The starting design was a nanobody (VHH) modelled against the addiction module toxin RelE. It lay across the toxin's strands and adjoining loops, using all three CDRs and a little of its framework.

Target sequence: MSYKLVISESVRKQLKKMDKHVGLMLAKDMKKRLDGLTNPRQLGKALTGKFKGLWRYRVGTYRIICDIQDDKLIILAIEIGHRKEIYK

Starting design: EVQLVESGGGVVQPGRSLRLSCAASGFTLSDYIMHWVRQAPGKGLEWIGNIFLSGRTFYNPSLKSLVTISRDDSTNTLYLQMNSLRAEDTAIYYCARLGIFSKGWGEGFYWGKGTLVTVSS

This is the structural model for those sequences.
Amino acid sequence: MSYKLVISESVRKQLKKMDKHVGLMLAKDMKKRLDGLTNPRQLGKALTGKFKGLWRYRVGTYRIICDIQDDKLIILAIEIGHRKEIYK
Amino acid sequence: EVQLVESGGGVVQPGRSLRLSCAASGFTLSDYIMHWVRQAPGKGLEWIGNIFLSGRTFYNPSLKSLVTISRDDSTNTLYLQMNSLRAEDTAIYYCARLGIFSKGWGEGFYWGKGTLVTVSS
């Protein structure tokens, strides 16, 4: 069984705010890396604290925060940021 | 414009239950992780819990079994159910939309004005 990458409204807005070339490449790279995974937790790392239950993936210098929904076979991207900007 | 408005606070006797509401406008609640936090008099902020886009919830372990967070997508309203209230639950209660990243293209950090709950006999 494979998981489908789904882009939240928040991530759609983030991608639109980026430089157009960067946003298009990031969207493509996210899809290439995350869409169709059969074992989504084999990549990335779990978050802790007040964001426990979320998963973090690397795509280039960016980090993609996802909610992995096993019952729906969905990897839901909920926030994007640069690796130097992640705190918490 | 993003707005969060809490309501349902007031004076309540110990042992009673209370449900707080948070009306959201300018965005769809189910598109974001939403949080409840509180601040007792003279104290720092205490995280109560959150609700994910899917509806899955996580809670501060120290408050487990005392609180329940829910969301009504049809009314774009977030709820906090509190049971067996005690004097130490007296606080201003806030709903919040919190980002994970501190900079960049994030949507920012939004609080409501808060609603005061006073637990007093």

Numbering runs sequentially along each chain, with no antibody scheme, and residues belong to the binder unless marked as RelE's or the target's. In CDR1, D31 and Y32 rested on RelE's helical E9 and S10, and I33 on its L54 and I78. Framework W47 lay against target K50, whose backbone formed a hydrogen bond with N50. Further along CDR2, F52 and F58 covered the same loop, L53 met target L76 and I78, and R56 paired with target D67. CDR3 set I100 and F101 on the strands around RelE's I65 and E79. All structures and binding effects here are computed estimates that only experiments could confirm.

Following D31->H + N50->E, the complex showed severely impaired binding in the prediction. No reliable pose emerged, so the new side chains could not be placed. D31 had touched target E9, and N50 had bonded to the backbone of target K50. A longer, charged glutamate may have been a poor substitute for that neutral amide, although the two swaps were not separated. The starting design remained the parent sequence.

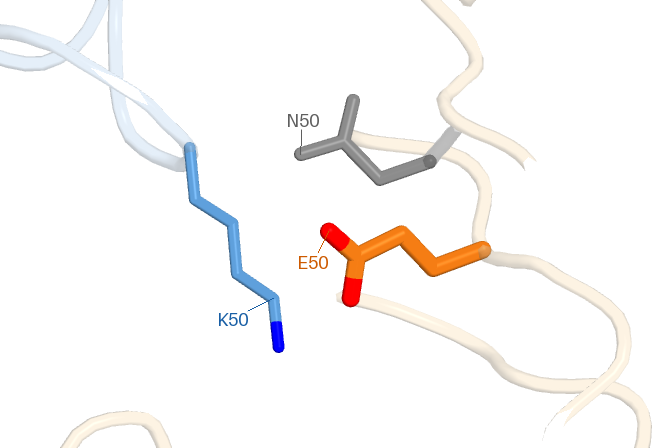
N50->E beside target K50, with the old side chain in gray, the new one in orange and the target in blue. Throughout, dashed lines are the polar contacts of just the one model drawn; a bond that most other predictions lack is treated as absent in the text.

Carrying Y32->G + N50->V + R56->H, the nanobody was predicted to bind far more weakly than the parent sequence, and was set aside. Its placement was uncertain. Glycine removed the ring that had met target S10, valine had no polar side chain to offer the target K50 backbone, and the shorter, mostly neutral histidine was unlikely to keep the salt bridge to target D67.

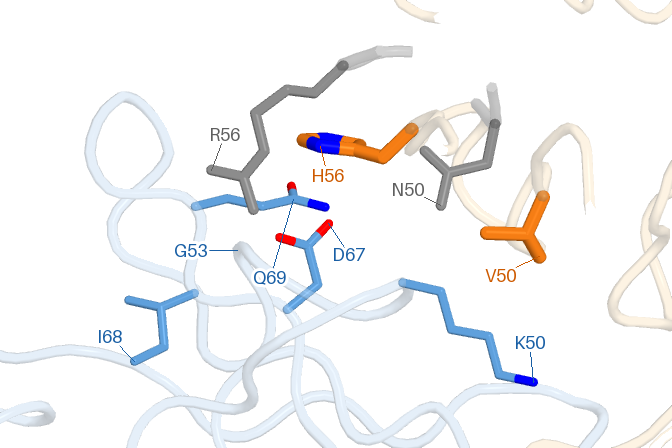
R56->H and N50->V, shown with target K50, G53 and D67.

When D31->N + F58->A + S102->K was introduced, the modelled complex was tighter. N31 hydrogen-bonded to target E9, where one acid had faced another. K102 kept the serine's contact with target Y87 and also reached E85, with a hydrogen bond between the backbones. These gains apparently outweighed the loss of the F58 ring from RelE's K52 and G53. The variant became the parent sequence.

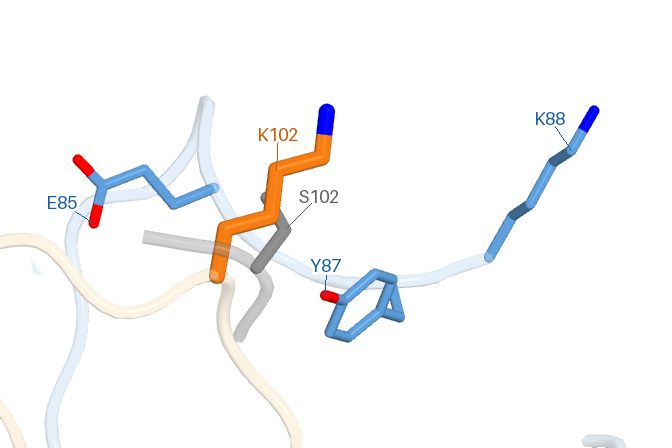
S102->K near target E85, Y87 and K88.

For N31->I + F52->V, the computed change in binding was a decrease. I31 still touched target E9 but could not hydrogen-bond to it. F52 had spanned RelE's F51 and L54 in this parent, whereas the smaller valine reached only L54. Either loss could have mattered, and neither swap was kept.

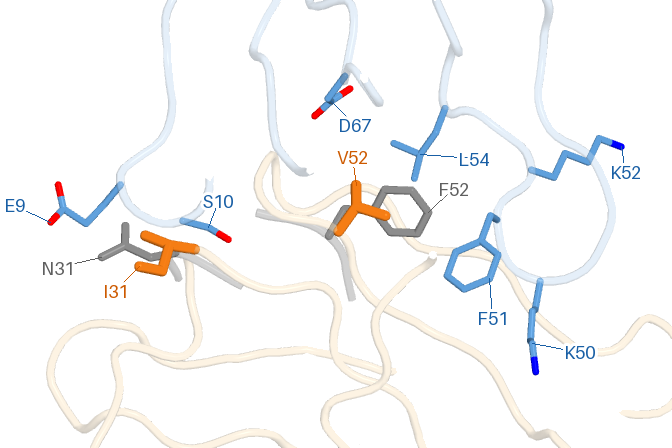
F52->V and N31->I, with target residues including E9, F51 and L54.

Following I100->V + F109->D, predicted binding improved. The shorter V100 gave up target I78 but stayed on the hydrophobic pair F51 and I65, keeping its backbone bond to target E79. Later in CDR3, position 109 exchanged a contact with target Y87 for a salt bridge to K88, the last residue of the target chain. The gain could have come from either site, and both swaps were carried forward.

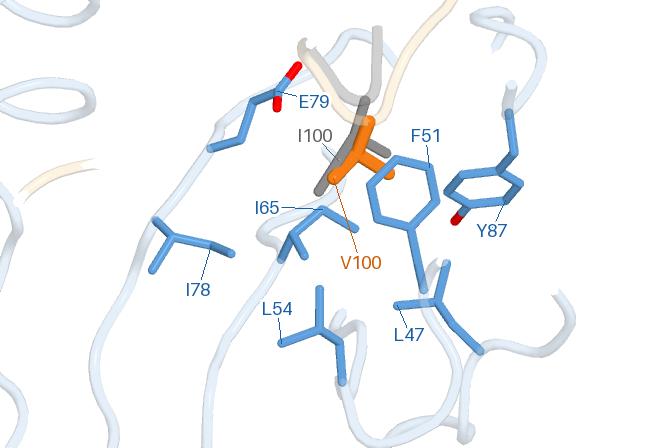
I100->V among target F51, I65, I78, E79 and Y87.

With Y32->K + N50->D + F101->L, the nanobody was expected to be a much weaker binder than the parent sequence, which stayed in place. The model settled on no trustworthy arrangement. The swaps had altered the CDR1 contact with target S10, the amide bonded to target K50, and the ring lying across RelE's R63, I65 and E79 to G81, so the cost could not be apportioned.

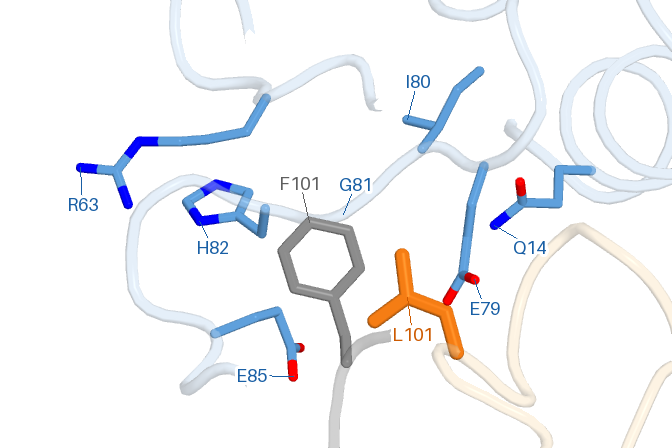
F101->L laid onto the earlier design's pose, near target R63, E79, I80 and G81.

Once N31->D + G99->S was introduced, the complex was computed to be tighter. Position 31 returned to aspartate and lost its hydrogen bond to target E9. In CDR3, the glycine's backbone bond to target K88 gave way to a bond from S99 to target E79, while L98 and V100 gained contacts with RelE's K50 and L47, respectively. A hydroxyl suits a carboxylate partner, making serine the more plausible contributor, though it was not tested alone. This became the parent sequence.

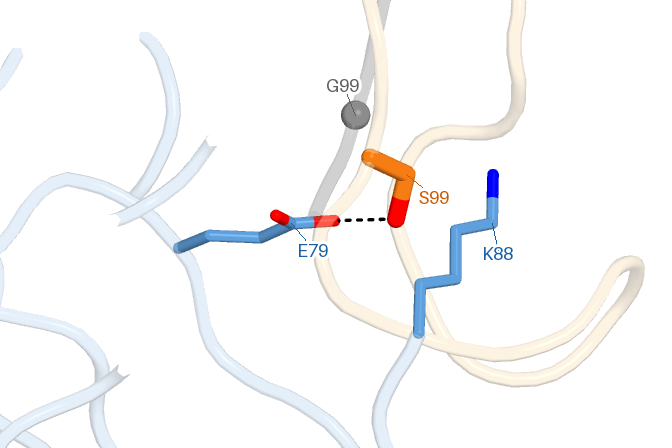
G99->S with target E79 and K88.

The predicted effect of F101->S + K102->V + W105->Y was a large decrease in binding. S101 made only a backbone bond to target E79, leaving bare the strand surface that the ring had covered, and S99 lost its own bond to that glutamate. V102 found RelE's I86 and K88, and Y105 its M18, Y62 and H82, but these contacts evidently did not compensate. The variant was dropped.

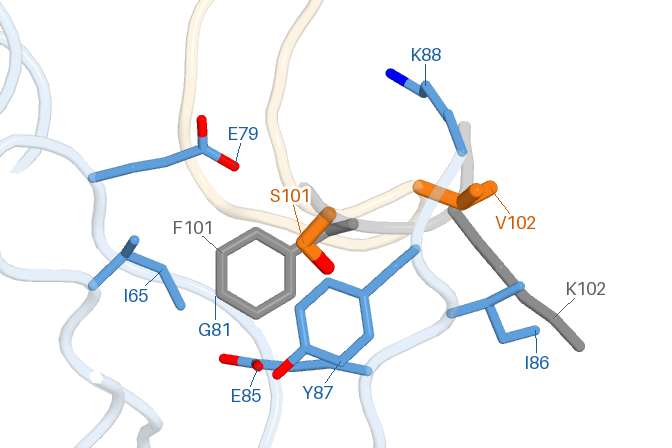
F101->S and K102->V, with target I65, E79, I86 and K88.

Following F101->A + E107->G, the modelled complex showed impaired binding, and the parent sequence was retained. Like serine, alanine at 101 managed only a backbone bond to target E79. Glycine at 107 also gave up the glutamate's hydrogen bond to target Q14 and its backbone bond to target E79. The result again suggested that a small side chain could not cover the surface beneath F101.

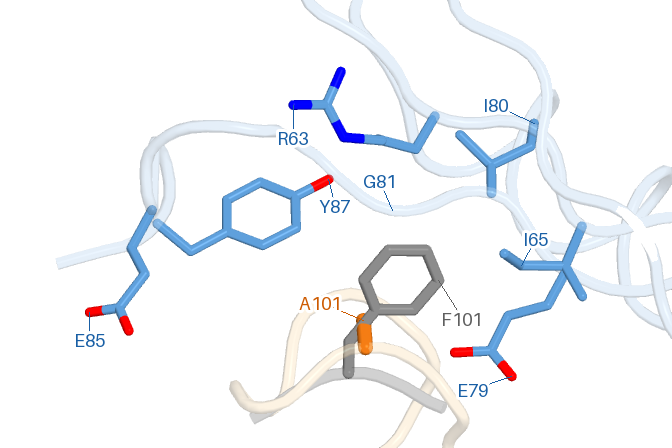
F101->A over target R63, I65 and E79 to G81.

Carrying N50->F + W105->V, the binder was probably far weaker than the parent sequence, according to the model. Phenylalanine lost the bond to the target K50 backbone and merely grazed that loop. V105 left RelE's H82 and E85, where the tryptophan had rested, and only brushed Q14 and M18. Neither hydrophobic replacement seemed to find a snug site, and both were discarded.

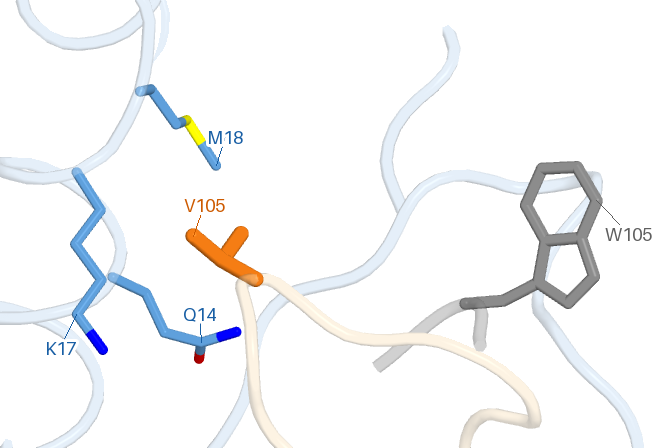
W105->V near target Q14, K17 and M18, with the old binder laid onto the new pose.

When K103->R + E107->G was introduced, predicted binding was about the same. R103 reached target E85, whereas the lysine had made no lasting contact, and G107 again let go of RelE's Q14 and E79. Either E107 contributed little or the arginine offset its loss. The first reading would point to F101->A as the costly half of the earlier pair. The parent sequence was unchanged.

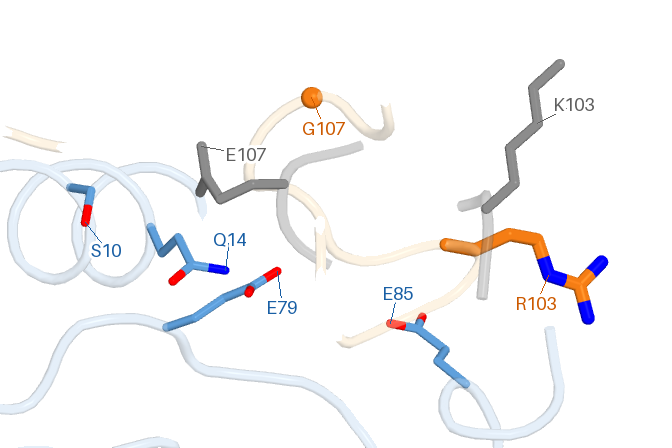
E107->G and K103->R, with target Q14, E79 and E85.

For F52->M + L98->I + D109->A, the calculation gave a decrease in binding. Methionine held target L54 but lost G53, perhaps because a flat ring lies better against a glycine backbone. I98 still met target K50, and position 109 had no steady partner before or after, its earlier salt bridge being absent in this parent. E107 also lost its backbone bond to target E79. None of the swaps was adopted.

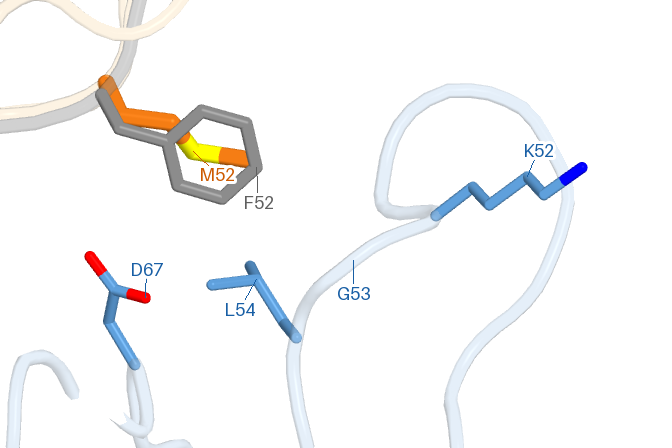
F52->M beside target K52, G53, L54 and D67.

Following Y32->M + F101->Y + E107->R, computed binding was impaired. M32 kept the contact with target S10, and R107 added a salt bridge to target E79 and hydrogen bonds to RelE's S10 and I78 backbone. Y101, however, lost target R63 and I80 while picking up Y87. Its hydroxyl may have displaced the ring, but the contacts did not clearly explain the decline. The parent sequence stood.

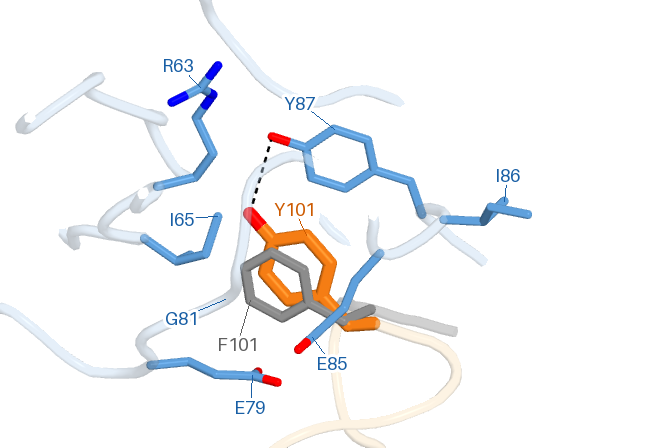
F101->Y with target R63, I65, E79 and Y87.

With H35->W + V100->L + W105->T, the nanobody was predicted to be weaker than the parent sequence and went no further. W35 touched target K50 and F51 as the histidine had, L100 lost target L47, and T105 traded the tryptophan's packing for hydrogen bonds to RelE's Q14 and I80. N50 lost its bond to target K50 and L98 its contact there, suggesting that extra bulk at 35 or 100 disturbed the fit against that loop.

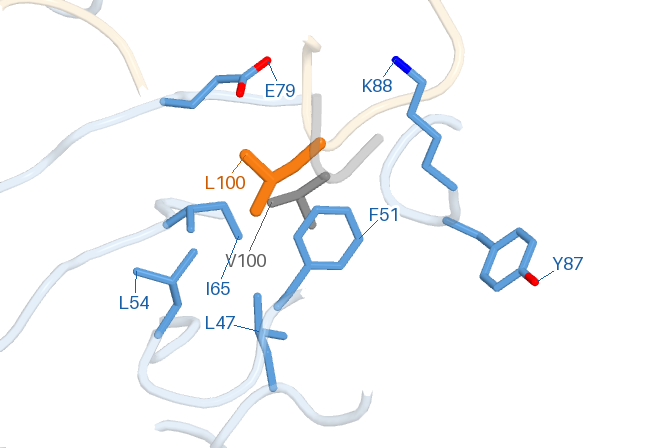
V100->L among target L47, F51, I65 and E79.

When S99->N + G106->Y was introduced, the modelled complex was much weaker. N99 preserved a hydrogen bond to target E79. G106 had skimmed RelE's Q14, E79, I80 and E85, but tyrosine found no stable partner, and V100, W105 and E107 each lost some packing. CDR3 may have needed glycine's small size or backbone freedom, although the longer side chain at 99 could also have shifted the loop. Neither swap was retained.

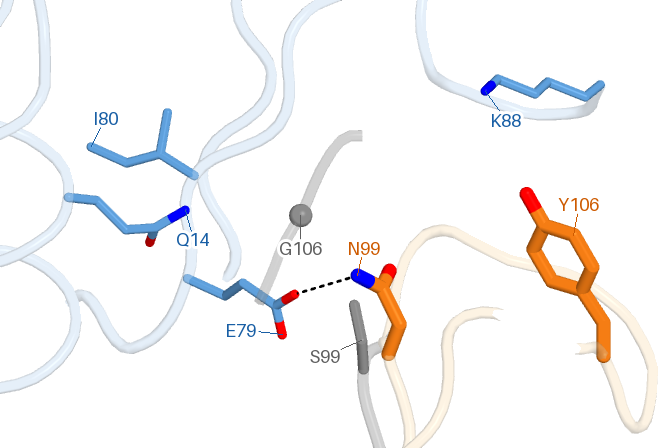
S99->N and G106->Y, with target Q14, E79, I80 and K88.

The expected change for S99->G + K102->G was a loss of affinity, so the parent sequence was kept. The serine's bond to target E79 disappeared, as did the E107 backbone bond to it. G99 bonded instead to target K88, and G102 to the backbone of target I86, which the lysine had only grazed. This supported a role for the S99 hydroxyl, though two added glycines might also have made CDR3 too flexible.

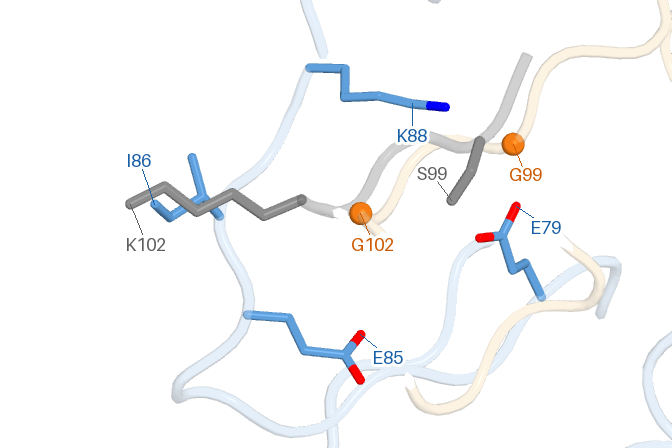
K102->G and S99->G, with target E79, E85, I86 and K88.

Following F52->L + L53->W, the complex showed sharply impaired binding in the model. Leucine at 52, like methionine, touched target L54 without G53. W53 kept target L76 but left I78 for Q69 and I74, as though the indole were too large for the hydrophobic patch that leucine had occupied. E107 loosened its hold as well, and the variant was not taken forward.

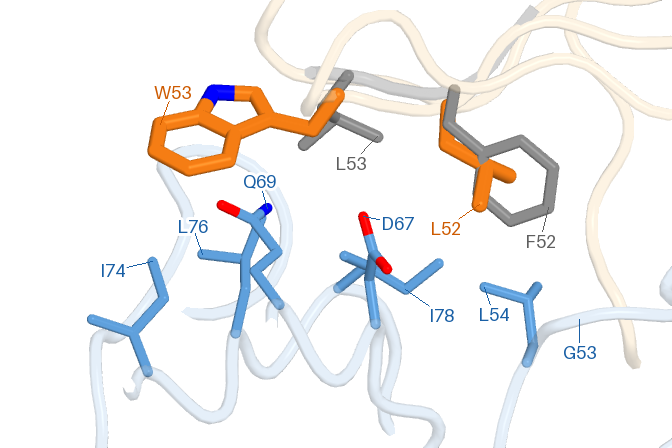
L53->W and F52->L, with target G53, L54, Q69, I74, L76 and I78.

The best design overall was the parent sequence established by N31->D + G99->S, which was predicted to bind far better than the start. With position 31 back at aspartate, its net changes were F58->A + G99->S + I100->V + S102->K + F109->D, and its interface was modelled with confidence.

Final design: EVQLVESGGGVVQPGRSLRLSCAASGFTLSDYIMHWVRQAPGKGLEWIGNIFLSGRTAYNPSLKSLVTISRDDSTNTLYLQMNSLRAEDTAIYYCARLSVFKKGWGEGDYWGKGTLVTVSS

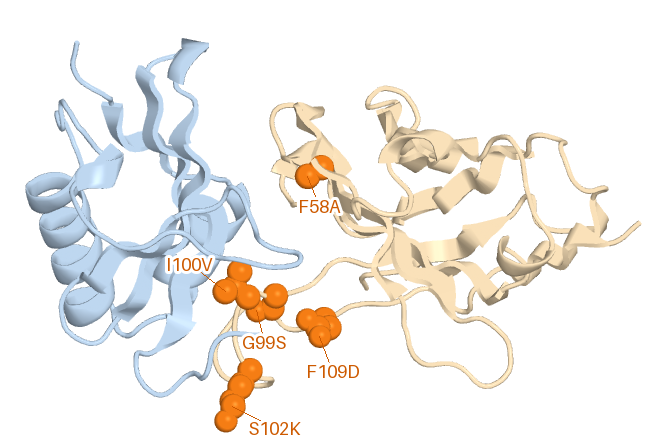
The whole final complex, with RelE in pale blue, the binder in pale orange and the side chains that differ from the start as orange spheres.

Taken together, the predictions favored a binder that held both RelE's K50 to L54 loop and its strand surface around I65 and E79. Every variant combined swaps, so preferences at single positions remain inferences. At the loop, the models favored asparagine at 50 for its bond to the target backbone and phenylalanine at 52, with a moderately sized leucine at 53 and an arginine at 56 facing target D67 nearby. On the strands, they favored phenylalanine at 101, a compact hydrophobic residue such as valine at 100, and serine at 99 to bond with target E79. W105 and G106 were best left in place, while F58 could be given up and E107 appeared negotiable.

The changes to avoid were acidic or hydrophobic replacements for N50, nonaromatic residues at 52, and smaller side chains or even tyrosine at 101. Added bulk at 35, 53 or 106 also accompanied weaker predicted binding, and new polar contacts at 105 or 107 did not rescue variants in which the central contacts had slipped.